Q: The target is Im:7150988, from Euteleosteomorpha: CGTSYASFKKEFLETHNAYRALHHAPPLEYNDELNEAAQKWADHCLKKMTLGHSNTDDGEKIQKASFQNPNQKIRSVTFRFYLISGFHPAGHFTQVVWKSSKELGVGLATDGHTVFVVGQYREAGNNTNPGYYEKNVLPKE

The starting nanobody, numbered sequentially, is: QVQLVESGGGLVQAEGSLRLSCLVSGDTFGFLIMGWYRQAPGKQREFVARILPPGEIEYADSVRGRFTISKDNSKKTLYLQMGSLQPEDTAVYYCRLYRSGGYWGQGTQVTVSS

Structure prediction before any mutation:
């Protein structure tokens, strides 16, 4: 349904920008090129039932989930982008709040049982060179 | 345009309780990060409590165990239940919405007498 996808895109951006405000980062804006690329890749991941990165220089984060309950909403999958993983230093969250990233794209693909969410970011975050995390992942307010 | 309206402040004796409310108008409520801050006279505004999607809660150490933050999505209202109040809790309490542009309510005074 078109309203479901539109609602998802609004919530995805608003939630990103809420966490960015908490971490002193400027808001992201959607970019149509990134939205198209992210959607194409989400469709690819669902068709192949595989988790893998596309051939892009942009930042890319992919979340796969399976619905355990037919009443589960897509909303519950998107919150996994915001979980802090102590084991994964280049996880989703640091890209979400990466200060120098300005633009966002998102794709969502599902068959009703499995969902893939692909986020793309320009400028790419999670640069591991010395000093980049400190400058771009600011502490919470 | 989003507006935040706090209410529920007042004068209360030490060990008493108050419930603060913050009504959010003009926008969707369900995915917002919201919190409470307070500012005592002559001091900097300080963090009190925050609720994050999908329901994660953080408290300042000074209020943990005494204050409870919650929200009611159907009423678009954020709450702060304050118990075991002490004179040092006296402050103007502000509702905070974490969005670009920095949203704060106008504040509600809480005064705790000894």
């Amino acid at each position: 349904c078109g309203t479901s996808y539109a609602s998802f895109k609004k919530e995805f951006l608003e939630t990103h920008n809420a966490y960015r405000a908490l971490h002193h980062a400027p808001p992201l804006e959607y970019n149509d090129e990134l939205n198209e690329a992210a959607q194409k890749w989400a469709d690819h991941c669902l068709k192949k039932m595989t988790l893998g990165h596309s051939n892009t220089d942009d930042g890319e984060k992919i979340q796969k989930a399976s619905f355990q309950n037919p009443n589960q909403k897509i909303r519950s999958v998107t919150f996994r982008f915001y979980l802090i993983s102590g084991f994964h230093p280049a996880g989703h969250f640091t890209q979400v709040v990466w200060k120098s990233s300005k633009e966002l794209g998102v794709g969502l693909a599902t068959d009703g049982h499995t969902v893939f969410v692909v986020g793309q970011y320009r400028e790419a975050g999670n640069n591991t060179n010395p000093g980049y995390y400190e400058k771009n992942v600011l502490p919470k307010e | 345009q989003v507006q935040l309206v706090e209410s529920g402040g007042g004068l209360v004796q030490a060990e008493g309780s108050l419930r603060l409310s913050c009504l959010v108008s003009g926008d969707t409520f369900g995915f917002l990060i919201m919190g409470w801050y307070r500012q005592a006279p002559g001091k900097q505004r300080e963090f009190v409590a925050r609720i994050l999607p999908p329901g994660e809660i953080e408290y300042a150490d000074s209020v943990r165990g005494r204050f409870t933050i919650s929200k009611d999505n159907s009423k678009k209202t954020l709450y702060l239940q304050m118990g075991s109040l002490q004179p040092e809790d006296t402050a103007v309490y502000y509702c905070r919405l974490y969005r670009s542009g920095g949203y704060w309510g106008q504040g509600t005074q809480v005064t705790v007498s000894s």

A: Every structure and binding outcome here comes from computation rather than experiment.

Q: The first step makes P54Y and R99S. In CDR2, Pro54 rests on target Phe79; in CDR3, Arg99 grazes target Glu14 and Ala21. How would this fare against the start?

A: Likely better, and it becomes the parent for further changes. Tyr54 reaches target Tyr82 as well as Phe79, while Ser99 makes only light contact. A larger ring probably suits this aromatic patch, though either change could contribute.

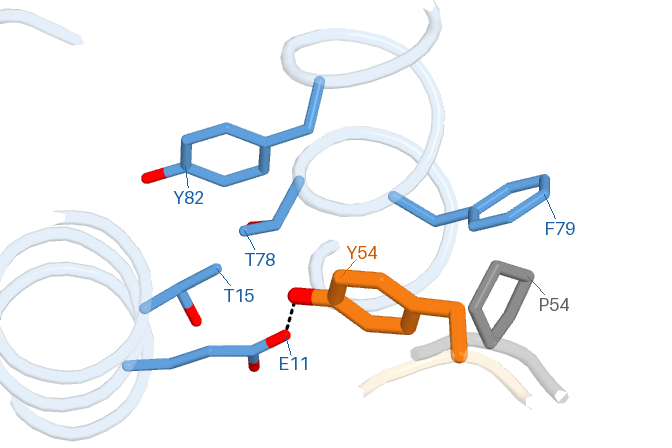
P54Y beside target Phe79 and Tyr82, with the old side chain gray, the new one orange and target residues blue. In every panel, a dashed line is a polar contact in that particular model; the text follows the consensus of the predictions, so the two can differ.

Q: Next come Y98F, S99T and S100D in CDR3. Tyr98 lies against target Ala21, Leu22 and Glu141, hydrogen-bonding to the last. Ser99 skims the same helix as Ala21, and Ser100 meets target Pro27. Should I expect binding to change?

A: It is predicted to stay about the same, so the parent stands. Phe98 and Asp100 keep those neighbors, but both position 98 and framework Tyr37 lose hydrogen bonds to Glu141. The ring at 98 may matter more than its hydroxyl.

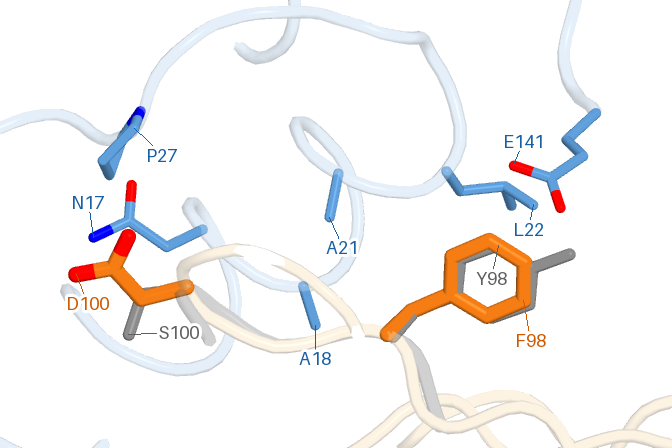
Y98F and S100D near target Ala21, Leu22, Pro27 and Glu141.

Q: Y54N and Y98E replace the rings touching target Phe79 and Leu22, respectively. Should we expect improvement?

A: No, expect a large decline. No reliable pose emerges, so the new contacts are unknown. Smaller polar side chains plausibly cover these hydrophobic surfaces poorly.

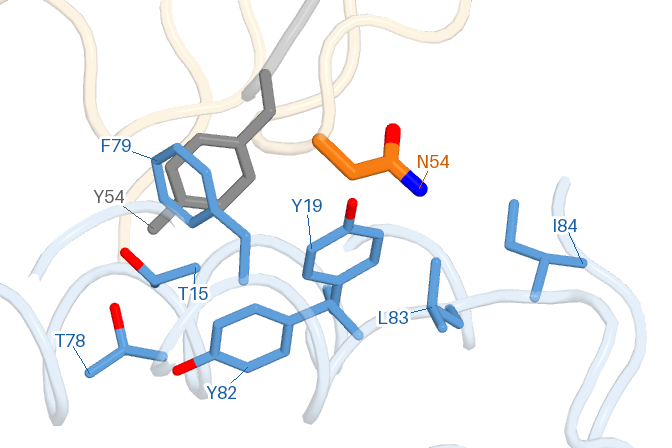
Y54N with target Phe79 and Tyr82.

Q: Take F31Y, L52Y and S100R. In CDR1, Phe31 contacts target Glu11 and Arg75. Leu52 only brushes target Tyr19 and Leu22, and Ser100 meets Pro27. How would this compare with the parent?

A: Likely better, and all three carry forward. Tyr52 sits firmly against Tyr19 and Leu22, Tyr31 keeps only Glu11, and Arg100 stays on Pro27. Fuller packing at 52 is a plausible reason, but is not isolated.

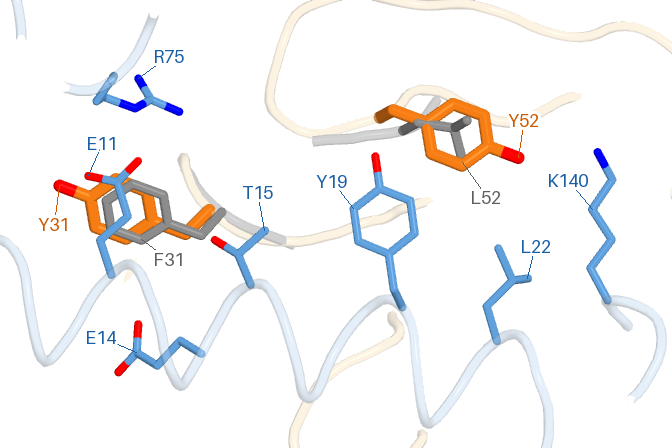
F31Y and L52Y near target Glu11, Tyr19 and Leu22.

Q: What about Y31K, Y98S and R100L? Tyr31 touches target Glu11, Arg100 touches Pro27, and Tyr98 now spans Ala18, Ala21, Leu22 and Glu141. Would binding hold?

A: It is predicted to become much worse. Ser98 keeps the hydrogen bond to Glu141 but none of the packing, Leu100 makes only glancing contacts, and Lys31 sits near target Lys10. Lost coverage and charge repulsion may both cost.

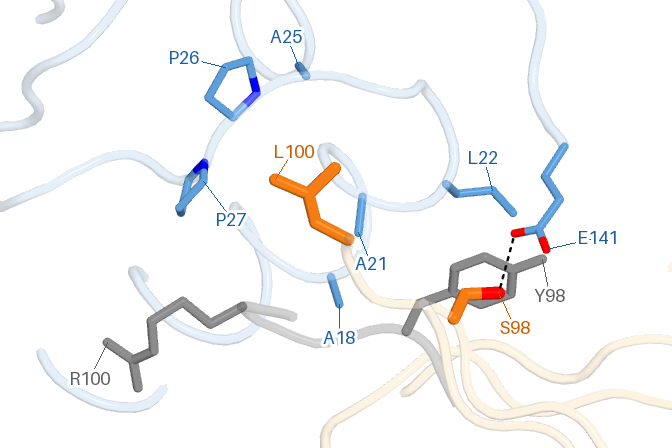
Y98S and R100L near target Ala21, Leu22, Pro27 and Glu141.

Q: Would Y31L and Y98T, replacing the tyrosines at target Glu11 and Glu141, improve the binder?

A: No, expect a decline. Leu31 still meets Glu11, and Thr98 retains target Ala21 and Leu22 but loses Ala18 and Glu141. Binder Tyr37 also loses its bond to Glu141's backbone. Threonine seems too short to span the site.

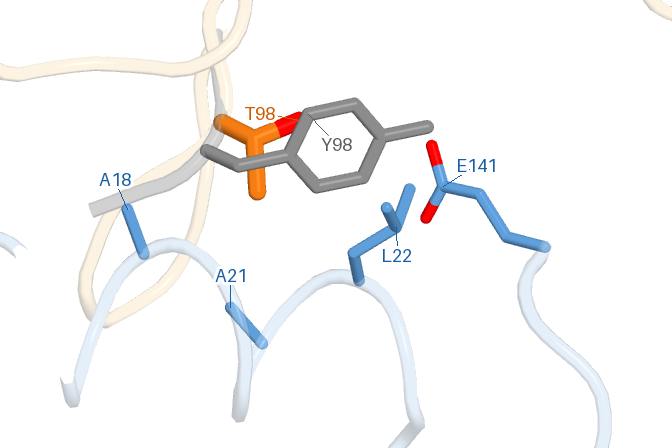
Y98T among target Ala18, Ala21, Leu22 and Glu141.

Q: Now Y52F, E58P and R96K. Tyr52 covers target Tyr19 and Leu22, while Glu58 in CDR2 and Arg96 in CDR3 form salt bridges with target Lys140 and Glu141, respectively. How would this fare?

A: Likely far worse than the parent. Phe52 keeps its neighbors and Lys96 its salt bridge, but Pro58 has no lasting contact, and binder Tyr37 loses its hold on Glu141. A looser grip on the target's tail may contribute.

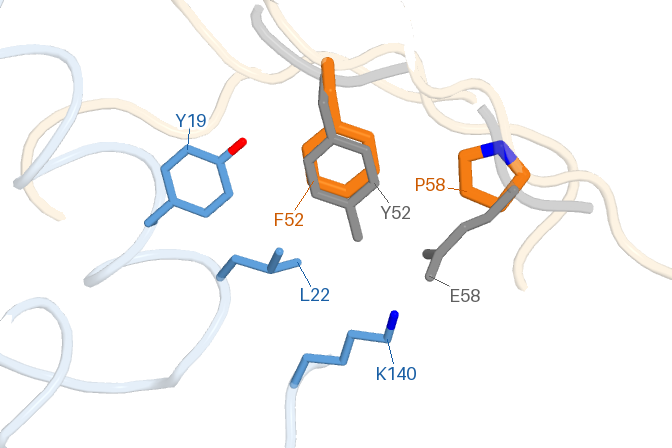
Y52F and E58P near target Tyr19, Leu22 and Lys140.

Q: Consider I33T, R50G and Y54F. Ile33 in CDR1 covers target Ala18, Tyr19 and Leu22. Arg50 in CDR2 touches Leu22 and bonds to Glu141's backbone, though close to the like-charged Lys140. In this parent, Tyr54 hydrogen-bonds to target Glu11 and contacts Arg75, Phe79 and Tyr82. Would binding change?

A: Yes, it is predicted to fall sharply, with no dependable pose. The changes remove hydrophobic bulk and hydrogen-bonding groups together, so the cause cannot be singled out.

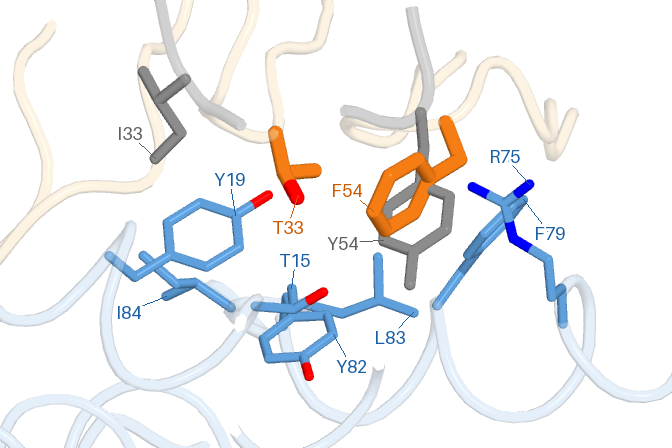
Y54F and I33T near target Tyr19, Phe79 and Tyr82.

Q: In CDR2, P53I changes the proline against target Tyr19, and Y54R the ring on Phe79 and Tyr82. Should we expect a gain?

A: No, expect a decline. Ile53 touches target Thr15 and Phe79 instead, while Arg54 retains only Phe79. A flexible, charged chain probably cannot match the ring's broad contact.

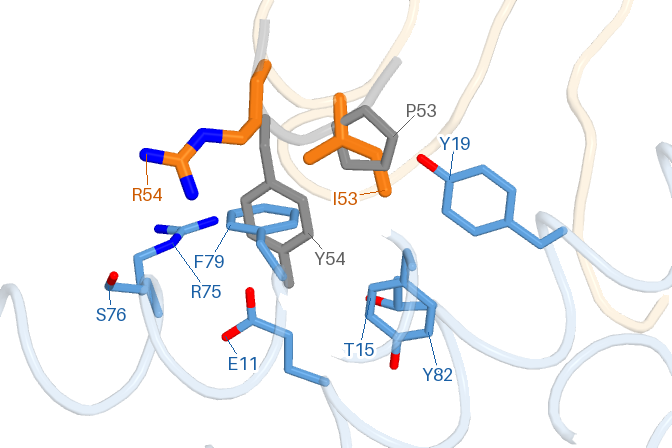
P53I and Y54R near target Thr15, Tyr19 and Phe79.

Q: Then G30T, I33L and Y54E. Gly30 in CDR1 has no stable contact, Ile33 covers target Ala18, Tyr19 and Leu22, and Tyr54 lies on the aromatic patch. How would this compare?

A: Likely worse. Thr30 adds no contact and Leu33 keeps the same partners, but Glu54 holds only target Phe79. Binder Tyr31 and Tyr98 lose contacts too. With either charge at 54, the missing ring is a reasonable suspect.

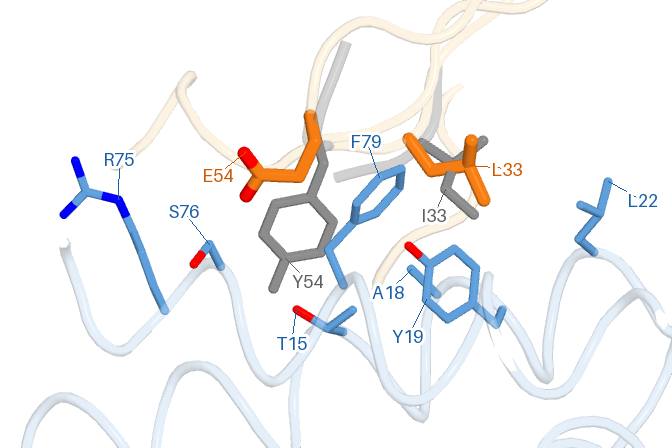
Y54E and I33L near target Tyr19, Leu22 and Phe79.

Q: Y98K, S99A and R100W alter CDR3, where Tyr98 links the target's Ala18–Leu22 stretch to Glu141, Ser99 skims that helix and Arg100 meets Pro27. Would binding stay intact?

A: It is predicted to worsen greatly, and no trustworthy pose forms. Losing the ring at 98 fits the earlier declines, though bulky Trp100 might also interfere.

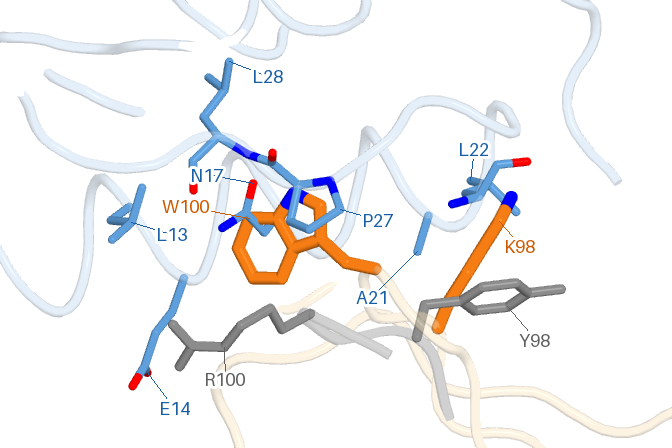
Y98K and R100W, laid onto the parent's pose, near target Ala21, Leu22 and Pro27.

Q: Would Y31K and Y98K, putting lysines where tyrosines meet target Glu11 and Glu141, bring an improvement?

A: No, expect a large decline. Lys98 does form a salt bridge with Glu141, but Lys31 finds no steady partner. The pose shifts, and binder Ile33 and Pro53 leave target Tyr19. Charge pairing apparently cannot make up for the two rings.

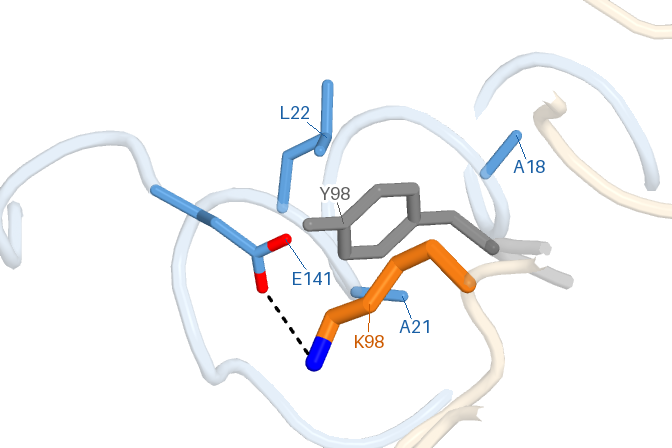
Y98K beside target Ala21, Leu22 and Glu141.

Q: How would Y52F and R100Y fare, given that Tyr52 rests on target Tyr19 and Leu22, and Arg100 on Pro27?

A: Likely far worse. Phe52 keeps both partners, Tyr100 makes no lasting contact, and binder Tyr37 loses its bond to Glu141's backbone. Both designs with Y52F fall steeply, hinting that the hydroxyl matters, but its contacts do not show why, and it never changes alone.

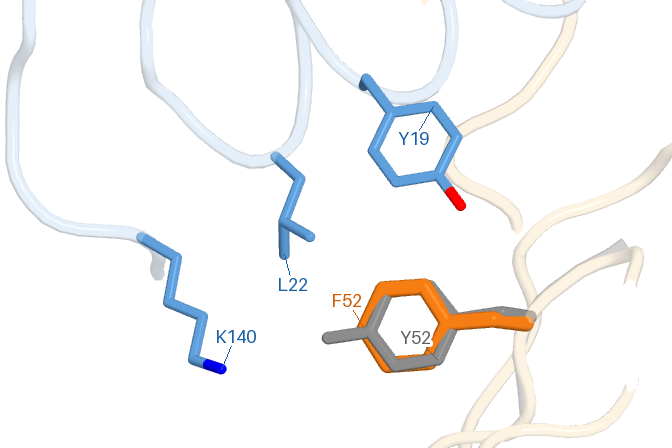
Y52F near target Tyr19, Leu22 and Lys140.

Q: Take T28S and L32A in CDR1, with G102P in CDR3. Thr28 hydrogen-bonds to target Glu14, while Leu32 and Gly102 have no stable contact. Should I expect binding to change?

A: Yes, for the better, the predictions say, and this becomes the parent. Ser28, Ala32 and Pro102 merely graze target Glu14, Ala18 and Ala21, respectively. Those contacts do not explain the gain; proline might stiffen the loop.

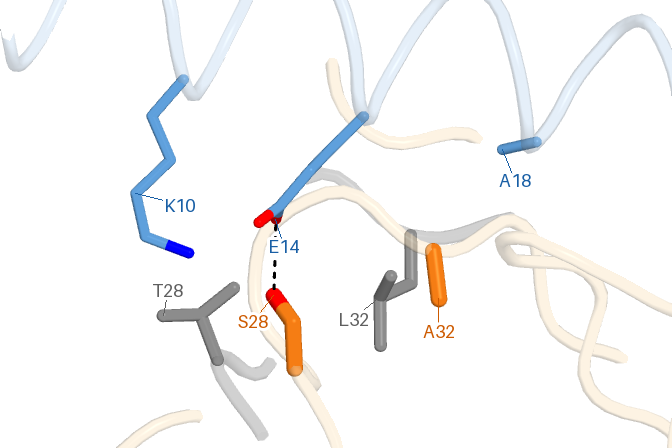
T28S and L32A near target Glu14 and Ala18.

Q: R50K, Y54D and R96V change the arginines holding target Glu141 by backbone bond and salt bridge, and the ring on Phe79 and Tyr82. Should we expect improvement?

A: No, expect a large decline, with no credible pose. Valine cannot form the salt bridge and aspartate offers little hydrophobic surface, so two separate anchors probably weaken at once.

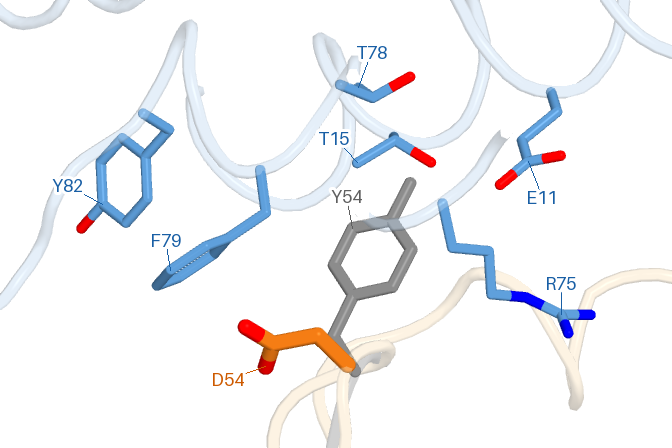
Y54D near target Glu11, Phe79 and Tyr82.

Q: Which design comes out best, and what does this target want?

A: The best carries T28S, F31Y, L32A, L52Y, P54Y, R99S, S100R and G102P. It is predicted to bind far better than the start, with a confidently modelled interface: QVQLVESGGGLVQAEGSLRLSCLVSGDSFGYAIMGWYRQAPGKQREFVARIYPYGEIEYADSVRGRFTISKDNSKKTLYLQMGSLQPEDTAVYYCRLYSRGPYWGQGTQVTVSS

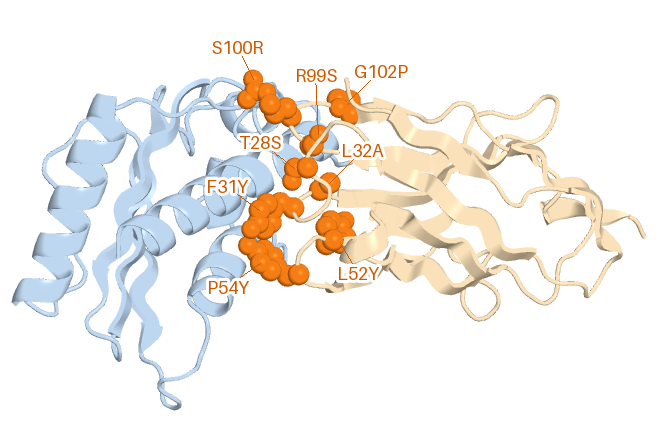
The final complex, with the target pale blue, the binder pale orange and side chains that differ from the start as orange spheres.

The predictions favor broad rings against the target's helices: Tyr54 on Phe79 and Tyr82, Tyr52 on Tyr19 and Leu22, Tyr31 by Glu11 and Glu14, and tyrosine or perhaps phenylalanine at 98, over Ala21 and Leu22. Hydrophobic Ile33 covers target Ala18, Tyr19 and Leu22.

Along the target's loops, they favor polar and charged partners: binder Tyr37, Arg50 and Arg96 for Glu141, Glu58 for Lys140, and Arg100, which in the final model also forms a salt bridge with Glu29.

They disfavor small or charged replacements at 54 and 98, lysine at 31, phenylalanine at 52, and loosening the hold on the target's tail. Because the changes come in groups, each single preference remains an inference.